Side-chain swaps in a minibinder against a Streptomyces DUF5753 protein

The starting design was a 78-residue minibinder: RRLTWPFPPVPEDMSEEEARAAARERLRRLRKLRASPVDSEQILGPNGIALFPVGDGDYLALVRRSGRAWLFRLREED

Its target was a DUF5753 domain-containing protein from Streptomyces, possibly a single domain of it: MRSDRLLDYSAVLDEAVLRRGFGEPVVMRSQLAHLVELTLTRTTMVQVLPFEHGRHALGGGLLSLKTLDNGARVAHEESITTGTLMEDMESVVEHQRAYNRVRACALSPHDSAAFIRSVMEALPT

In silico complex, binder last:
């Protein structure tokens, strides 16, 4: 097992992701349960960014940093209408710093899992 | 280098079928990038598609649009 390897995947979810848009409470509860199951994956880390930090750190879409097969690092942004891939070092460094700042404000992985579960359990039955 | 591409138009009242298709297309683009799964770091806001690797080439896809959300399990068909 990969006890000493880097994580394969890391995500920070804005709290708004968890509180809106899953439809009826029964459906929302089921979807949140799937996210909790995701937190149990050994190579995946999921953290929640509380509302008090969301506007400062997240622009409303997706920011992603990826490593390509040839070892190069790239930054990827999505808006509603476009995706943008940036390979220049200045953009990658800028986006890595933005990601790190957001993650520093997020709940720990353990507290994030508990937060997701608490949102799920608070939904009407 | 900077590459920009349009996403397909997203209907205001997107159906589950349309959400799944969008997630499938997003996975296809990810595969074309040949991204290593080790070091994929993402921040997801209230709109977008996030892909979570869950082993054996499978992904969970969280699709957020227009106040709706879906979560799909996707397998690469190759």
């Amino acid at each position: 097992m990969r006890s000493d390897r880097l994580l394969d995947y890391s995500a920070v979810l804005d709290e708004a992701v968890l509180r809106r848009g899953f439809g009826e409470p029964v459906v929302m509860r089921s979807q949140l349960a799937h996210l909790v199951e995701l937190t149990l994956t050994r190579t995946t880390m999921v953290q929640v960014l509380p509302f008090e930090h969301g506007r400062h750190a997240l622009g409303g879409g997706l920011l992603s940093l990826k490593t390509l097969d040839n070892g190069a690092r790239v930054a990827h942004e999505e808006s509603i209408t476009t995706g943008t891939l940036m390979e220049d070092m200045e953009s990658v460094v800028e986006h890595q710093r933005a990601y790190n700042r957001v993650r520093a404000c997020a709940l720990s992985p353990h507290d994030s899992a508990a937060f997701i579960r608490s949102v799920m359990e608070a939904l009407p039955t | 280098r900077r590459l920009t591409w349009p996403f397909p138009p997203v209907p205001e009242d997107m159906s589950e079928e349309e959400a799944r298709a969008a997630a499938r297309e997003r996975l296809r683009r990810l595969r074309k990038l040949r991204a290593s799964p080790v070091d994929s770091e993402q921040i997801l806001g209230p709109n977008g598609i996030a892909l979570f690797p869950v082993g054996d080439g499978d992904y969970l896809a969280l699709v957020r649009r227009s106040g709706r959300a879906w979560l799909f399990r996707l397998r690469e068909e190759d």

All structures and binding outcomes here were predicted by computation, and none was measured.

The binder's second strand, Asp39 to Leu44, lay between two target strands, making backbone hydrogen bonds to Asp8, Ser10 and Val12 on one side and Leu63 and Leu65 on the other. Its N-terminal segment paired with target Thr81 to Glu87, and its later strands covered a largely nonpolar surface including target Tyr9, Val17, Phe22 and Leu38. This design was the first running best.

The first candidate was Pro53Leu. The proline rested on target Tyr9, and its backbone hydrogen-bonded to target Thr44. The predicted verdict was reduced binding. No reliable pose emerged, so new contacts could not be read. The rigid ring may have helped shape the third strand.

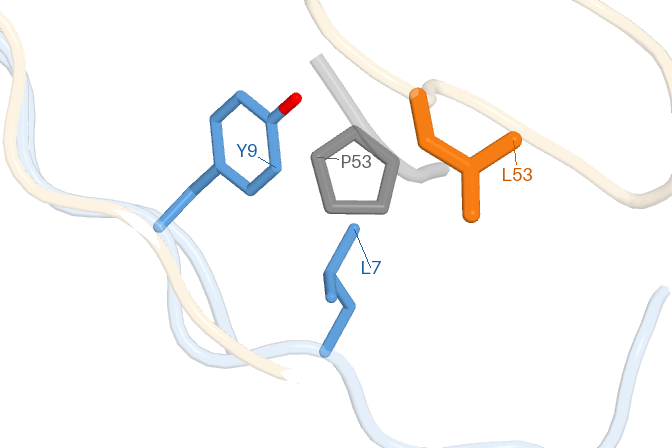
Pro53Leu, with the old side chain in gray, the new one in orange, and target Leu7 and Tyr9 in blue. In every panel, a dashed line is a polar contact in that particular model; the discussion ignores those that don't recur across predictions.

Gln42Val replaced a second-strand glutamine that touched target Tyr9 and Leu62 and hydrogen-bonded to the tyrosine. Built from the running best, the variant was predicted to be neither stronger nor weaker, and was set aside. Valine kept the packing and backbone pairing, suggesting that the lost hydrogen bond was dispensable.

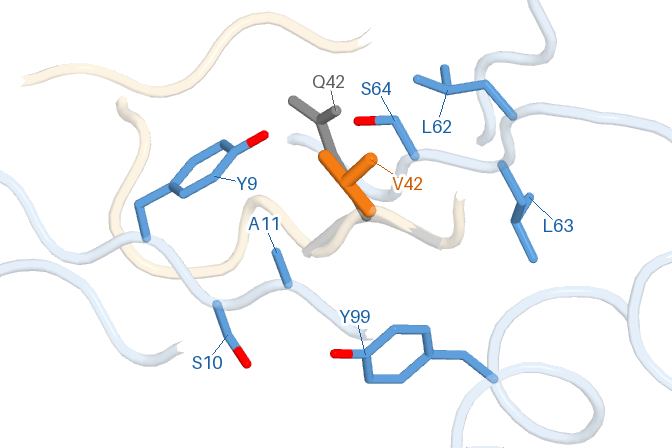
Gln42Val among target Tyr9, Ala11 and Leu62.

Gly67Ala added a methyl group to a loop residue that grazed target Arg20 and Gly21. With it applied, computed binding stayed about flat, and glycine was retained. Alanine only brushed target Gly21, probably too peripheral a contact to matter.

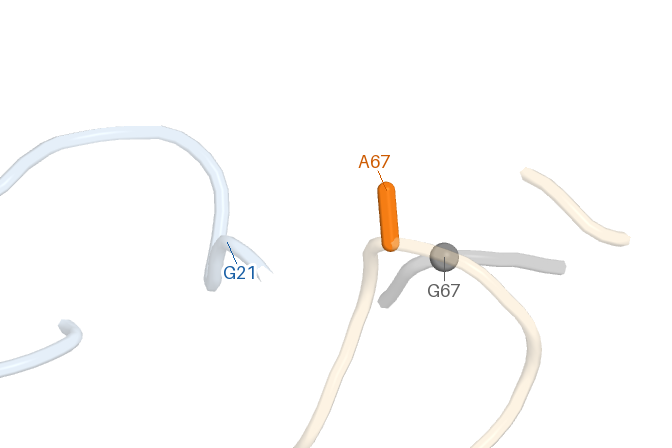
Gly67Ala beside target Gly21.

Gly48Lys changed a loop glycine in faint contact with target Glu78. Adding it was expected to weaken binding. The complex could not be placed with confidence. Despite the nearby acid, the loop may have needed glycine's small size or backbone freedom.

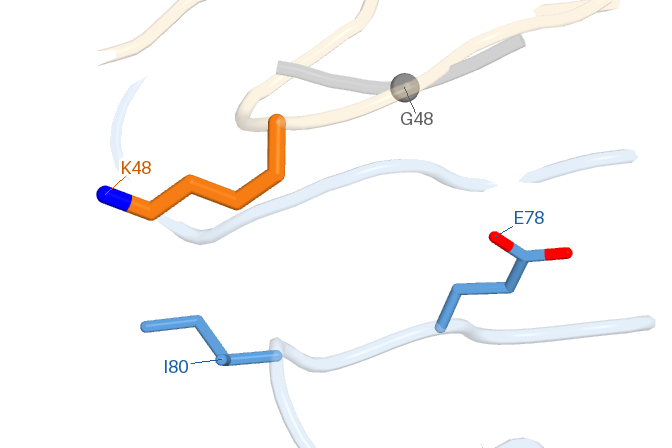
Gly48Lys near target Glu78 and Ile80.

Ser36Arg lengthened a second-helix residue that scarcely reached target Asp69. The predicted verdict was improved binding, and this became the running best. Arg36 made backbone hydrogen bonds with that aspartate, while binder Ala35 settled against target Leu68 and Asn70. A positive charge near the acidic loop plausibly drew the helix closer.

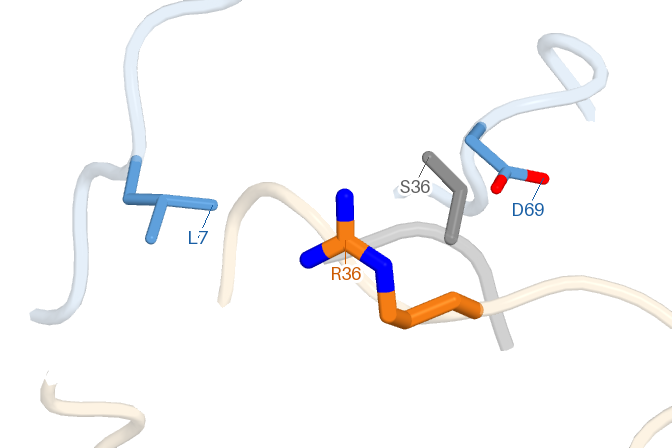
Ser36Arg with target Leu7 and Asp69, the old binder overlaid on the new pose.

Glu41Thr shortened a second-strand residue that formed a salt bridge with target Arg73 and a hydrogen bond with target Gln96. The variant was modelled as a weaker binder than the running best. Threonine still paired with target Leu65 and touched target Tyr99, but lost both polar side-chain contacts, which likely required glutamate's reach and charge.

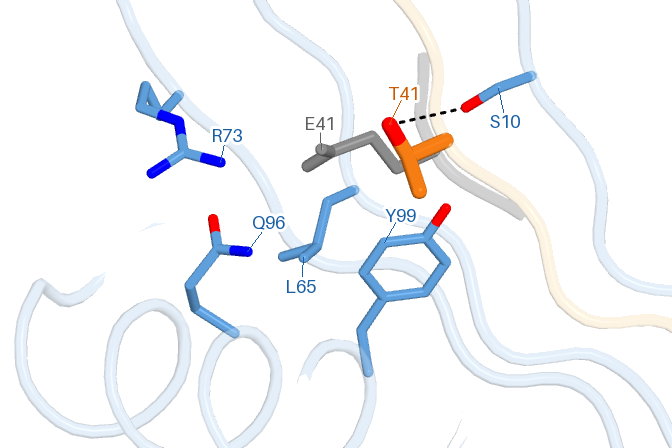
Glu41Thr with target Leu65, Arg73, Gln96 and Tyr99.

Arg68Gln neutralized a fifth-strand residue that only skimmed target Arg20. When it was applied, predicted binding went down. Glutamine held no lasting contact, and binder Arg36 lost a hydrogen bond to target Asp69. The local contacts did not explain the decline.

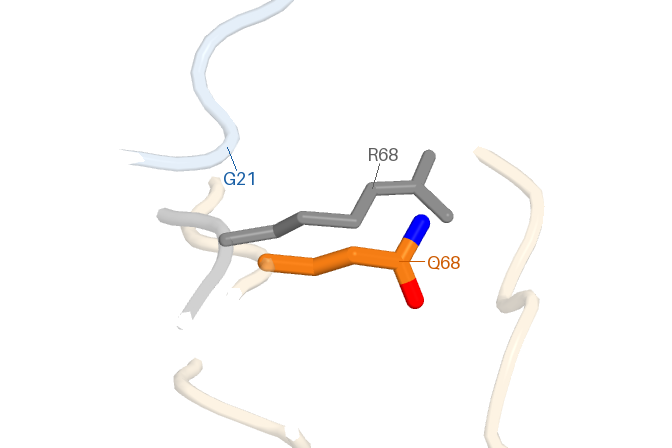
Arg68Gln near target Gly21, the old binder overlaid on the new pose.

Arg65Tyr replaced a fourth-strand arginine lying against target Ile80. Adding it was expected to make binding weaker. Tyrosine lay against the same isoleucine, leaving the cause unclear, though arginine's charge or flexibility may have mattered.

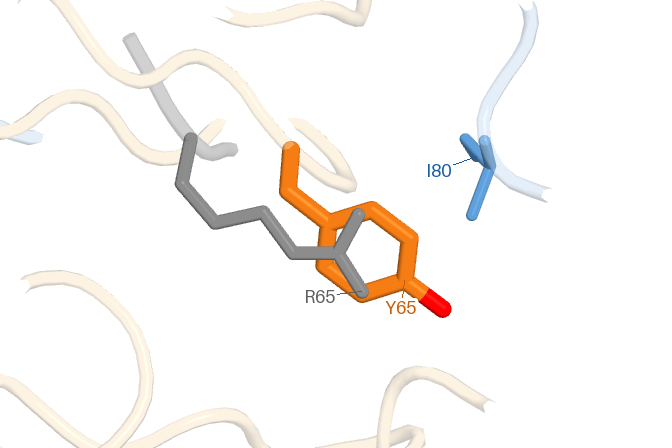
Arg65Tyr beside target Ile80.

Arg68Val put a branched hydrophobe in place of the arginine at the edge of target Arg20. The computed verdict was reduced binding, even though valine gained contact with target Phe22. Both replacements here removed a long, positive side chain, hinting at an electrostatic or structural role.

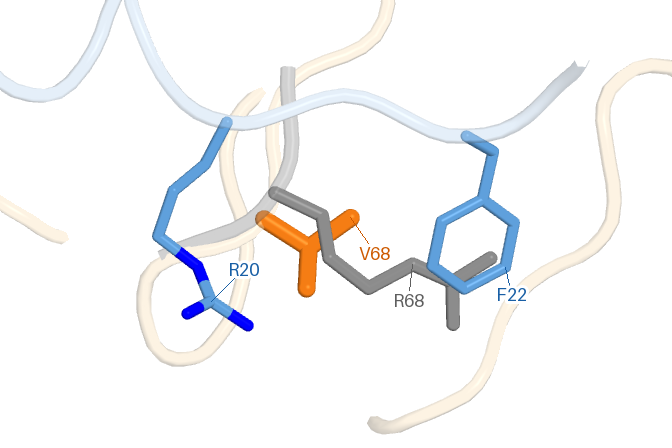
Arg68Val with target Arg20 and Phe22, the old binder overlaid on the new pose.

Pro37Val altered the loop before the second strand, where proline touched target Lys66 and Leu68 and its backbone bonded to target Tyr9. Against the running best, the variant was predicted to be the weaker binder. Valine kept target Lys66, lost target Leu68 and bonded to target Arg5 instead. Binder Ala35 and Arg36 also lost contacts with target Asn70 and Asp69, so the neighboring helix may have loosened.

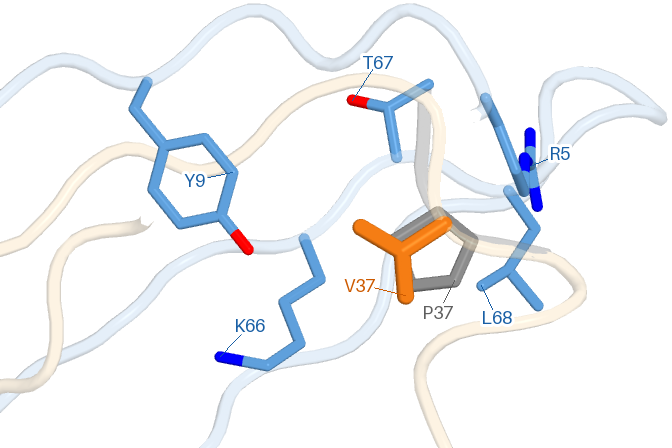
Pro37Val among target Arg5, Tyr9, Lys66 and Leu68.

Leu44Asn made a second-strand position polar where it had nestled against target Leu13 and Leu62. With this swap, modelled binding fell. Asparagine added a backbone bond to target Asp14 but lost target Leu62. An amide was probably a poor match for those leucines.

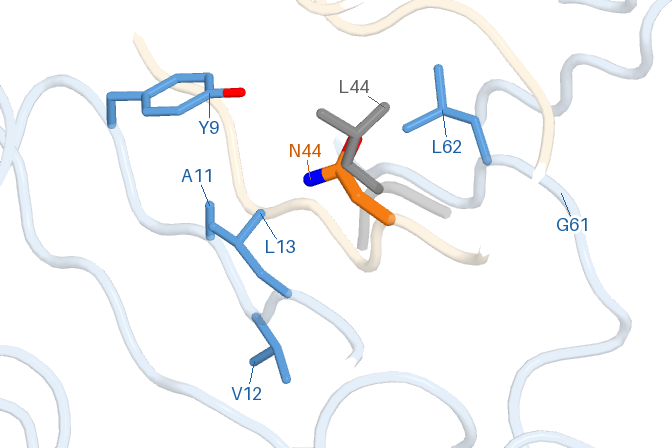
Leu44Asn with target Val12, Leu13 and Leu62.

Asp39Lys reversed a second-strand charge that sat close to target Asp8 and against target Thr67. Adding it was predicted to tighten binding, and it was carried forward. Lysine kept the backbone pairing with that threonine and leaned on the aspartate. Relief of like-charge repulsion was the likely reason.

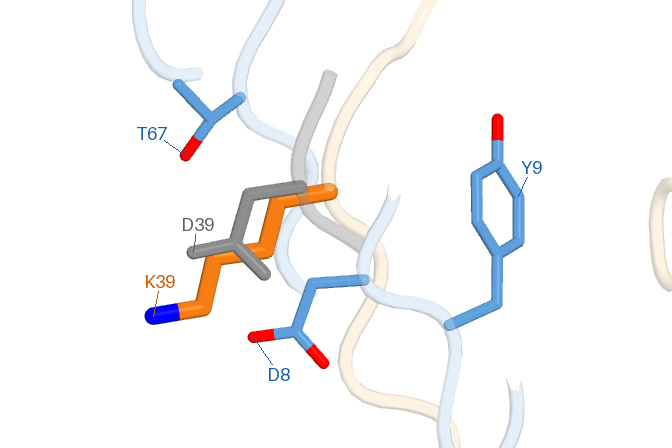
Asp39Lys with target Asp8, Tyr9 and Thr67.

Phe7Tyr + Leu60Phe changed a loop residue lying on target Glu78 and Thr81 to Gly83, and a fourth-strand residue touching target Leu38. The predicted verdict was reduced binding. Yet Tyr7 gained a hydrogen bond to target Glu78, and Phe60 extended to target His34 and Leu35. Loss of the salt bridge from binder Arg64 to target Asp14 may have contributed, but neither swap could be blamed separately.

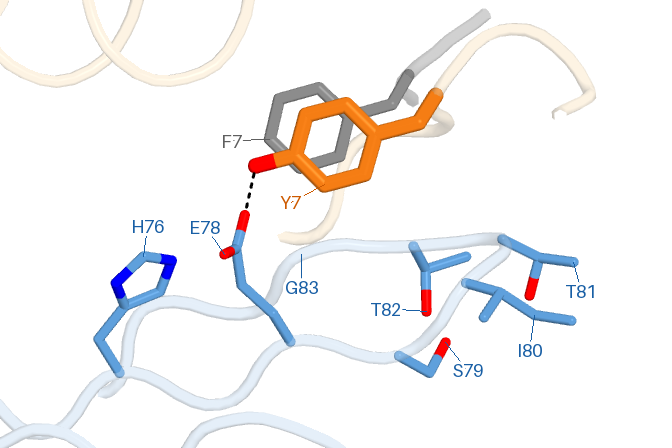
Phe7Tyr beside target Glu78, Thr81, Thr82 and Gly83.

Pro37Leu replaced the loop proline resting on target Lys66 and Leu68. The variant was modelled as the stronger binder and became the running best. Leucine kept the lysine contact, while binder Leu33, Arg36 and Val38 closed onto target Leu68. Since valine had fared worse, removing proline was not enough; leucine, branching farther from the backbone, may have let its neighbors settle better.

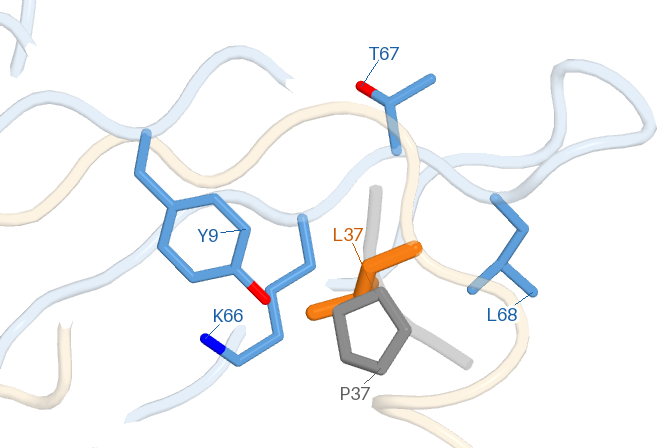
Pro37Leu with target Tyr9, Lys66, Thr67 and Leu68.

Leu71Met changed a fifth-strand residue seated on His34 and Leu35 of a target helix. Once it was applied, computed binding dropped. Methionine shifted to target Val17 and Gln31, and binder Leu62 lost target Phe22. Leucine's compact shape apparently fitted this helix better.

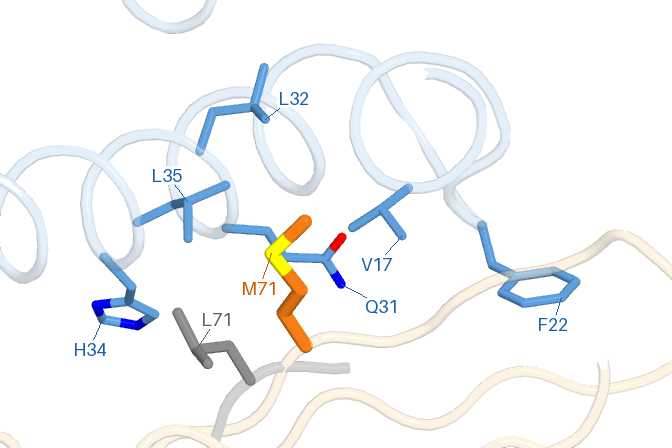
Leu71Met among target Val17, Gln31, His34 and Leu35.

Ser40Glu + Gln42Val altered the second strand, where serine hydrogen-bonded to target Lys66 and glutamine now touched target Ala11. Adding the pair was expected to make binding tighter, and both were kept. Glu40 formed a salt bridge with target Lys66 and a hydrogen bond with target Ser64, while Val42 contacted target Tyr9, Ala11 and Leu62. Valine alone had been neutral in an earlier background, which pointed toward the glutamate without excluding a joint effect.

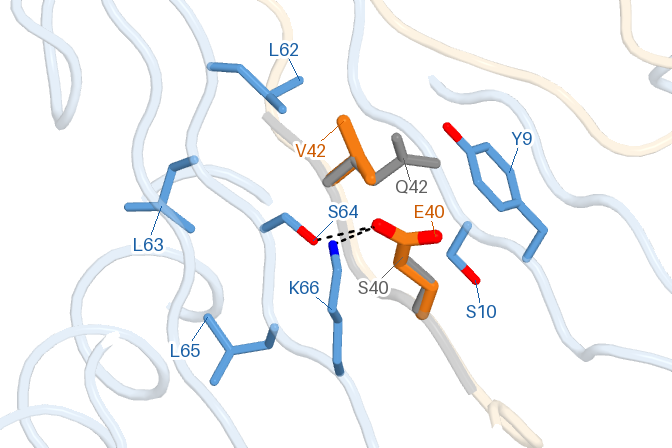
Ser40Glu + Gln42Val with target Tyr9, Leu62, Ser64 and Lys66.

Ala50His enlarged a third-strand residue in marginal contact with target Tyr9 and Leu62. The predicted verdict was greatly reduced binding. Histidine pressed against that leucine, while binder Phe52 lost target Ala11 and binder Leu30 lost target Leu85. The bulky polar ring probably crowded a tight, nonpolar space.

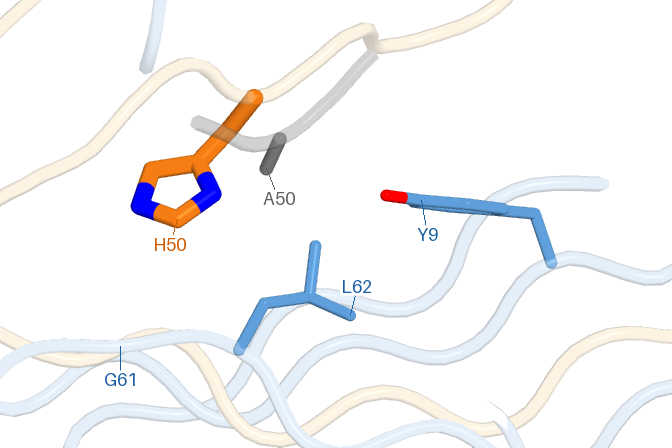
Ala50His near target Tyr9, Gly61 and Leu62.

Phe52Ile + Trp70Thr removed two aromatics: a third-strand phenylalanine spanning target Tyr9, Ala11 and Leu38, and a fifth-strand tryptophan grazing target Phe22. The variant was predicted to bind more weakly than the running best. Ile52 retained only the tyrosine, while Thr70 met target Phe22 and binder Leu62 lost it. Thinner hydrophobic coverage was a plausible cause, though the swaps were not separated.

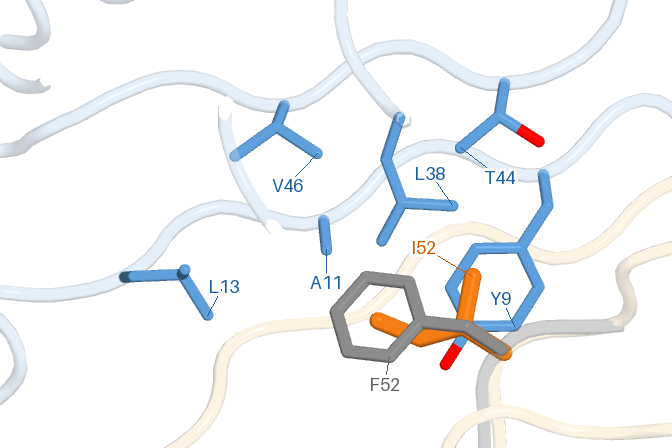
Phe52Ile among target Tyr9, Ala11 and Leu38.

Pro46Leu changed a loop proline that sat on target Gly60. With it applied, predicted binding stayed roughly level, and it was not adopted. Leucine kept that contact and added a backbone bond to the glycine, perhaps offset by lost loop rigidity.

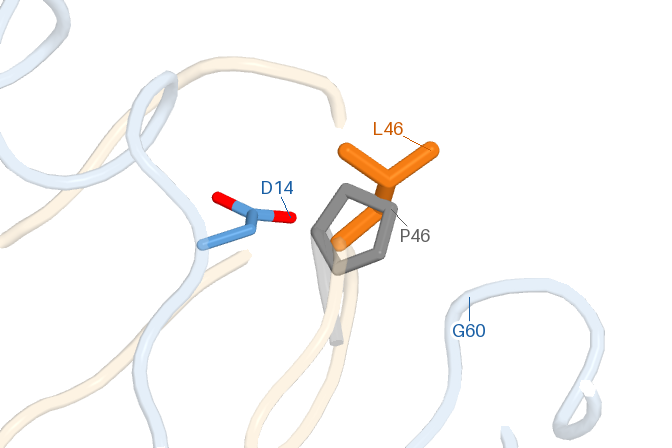
Pro46Leu with target Asp14 and Gly60.

The best design overall carried Ser36Arg + Pro37Leu + Asp39Lys + Ser40Glu + Gln42Val. It was predicted to bind far better than the start, with a confidently modelled interface.

Its sequence was: RRLTWPFPPVPEDMSEEEARAAARERLRRLRKLRARLVKEEVILGPNGIALFPVGDGDYLALVRRSGRAWLFRLREED

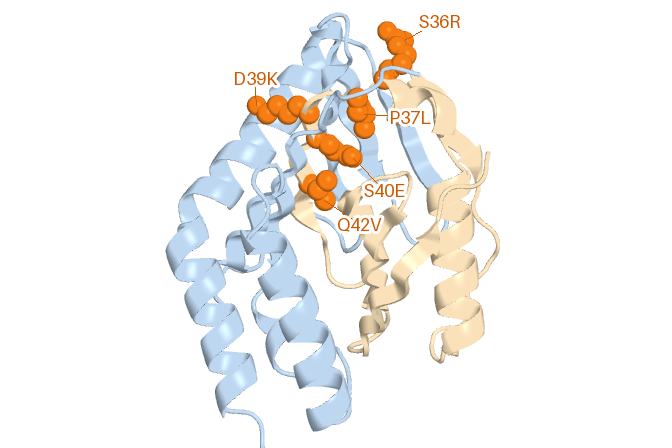
The final complex, with the target pale blue, the binder pale orange, and side chains that differ from the start as orange spheres.

The predictions favored a binder whose second strand paired with the target on both sides, with every retained swap in or just before that strand. They preferred complementary charges: Arg36 by target Asp69, Lys39 by target Asp8, Glu40 by target Lys66, and Glu41 near target Arg73, although that salt bridge was absent from the final model. Nonpolar side chains suited positions 37 and 42 to 44, with leucine preferred at 37 and 44. Farther out, binder Trp5, Phe7, Phe52, Leu60 and Leu71 supplied much of the packing.

The predictions also favored keeping binder Gly48, Pro53, Arg65 and Arg68, and above all a small residue at 50. They disfavored an acid beside target Asp8, threonine at 41, an amide at 44, valine at 37 and methionine at 71. An extra hydrogen bond or a larger side chain was not, by itself, a dependable route to tighter predicted binding.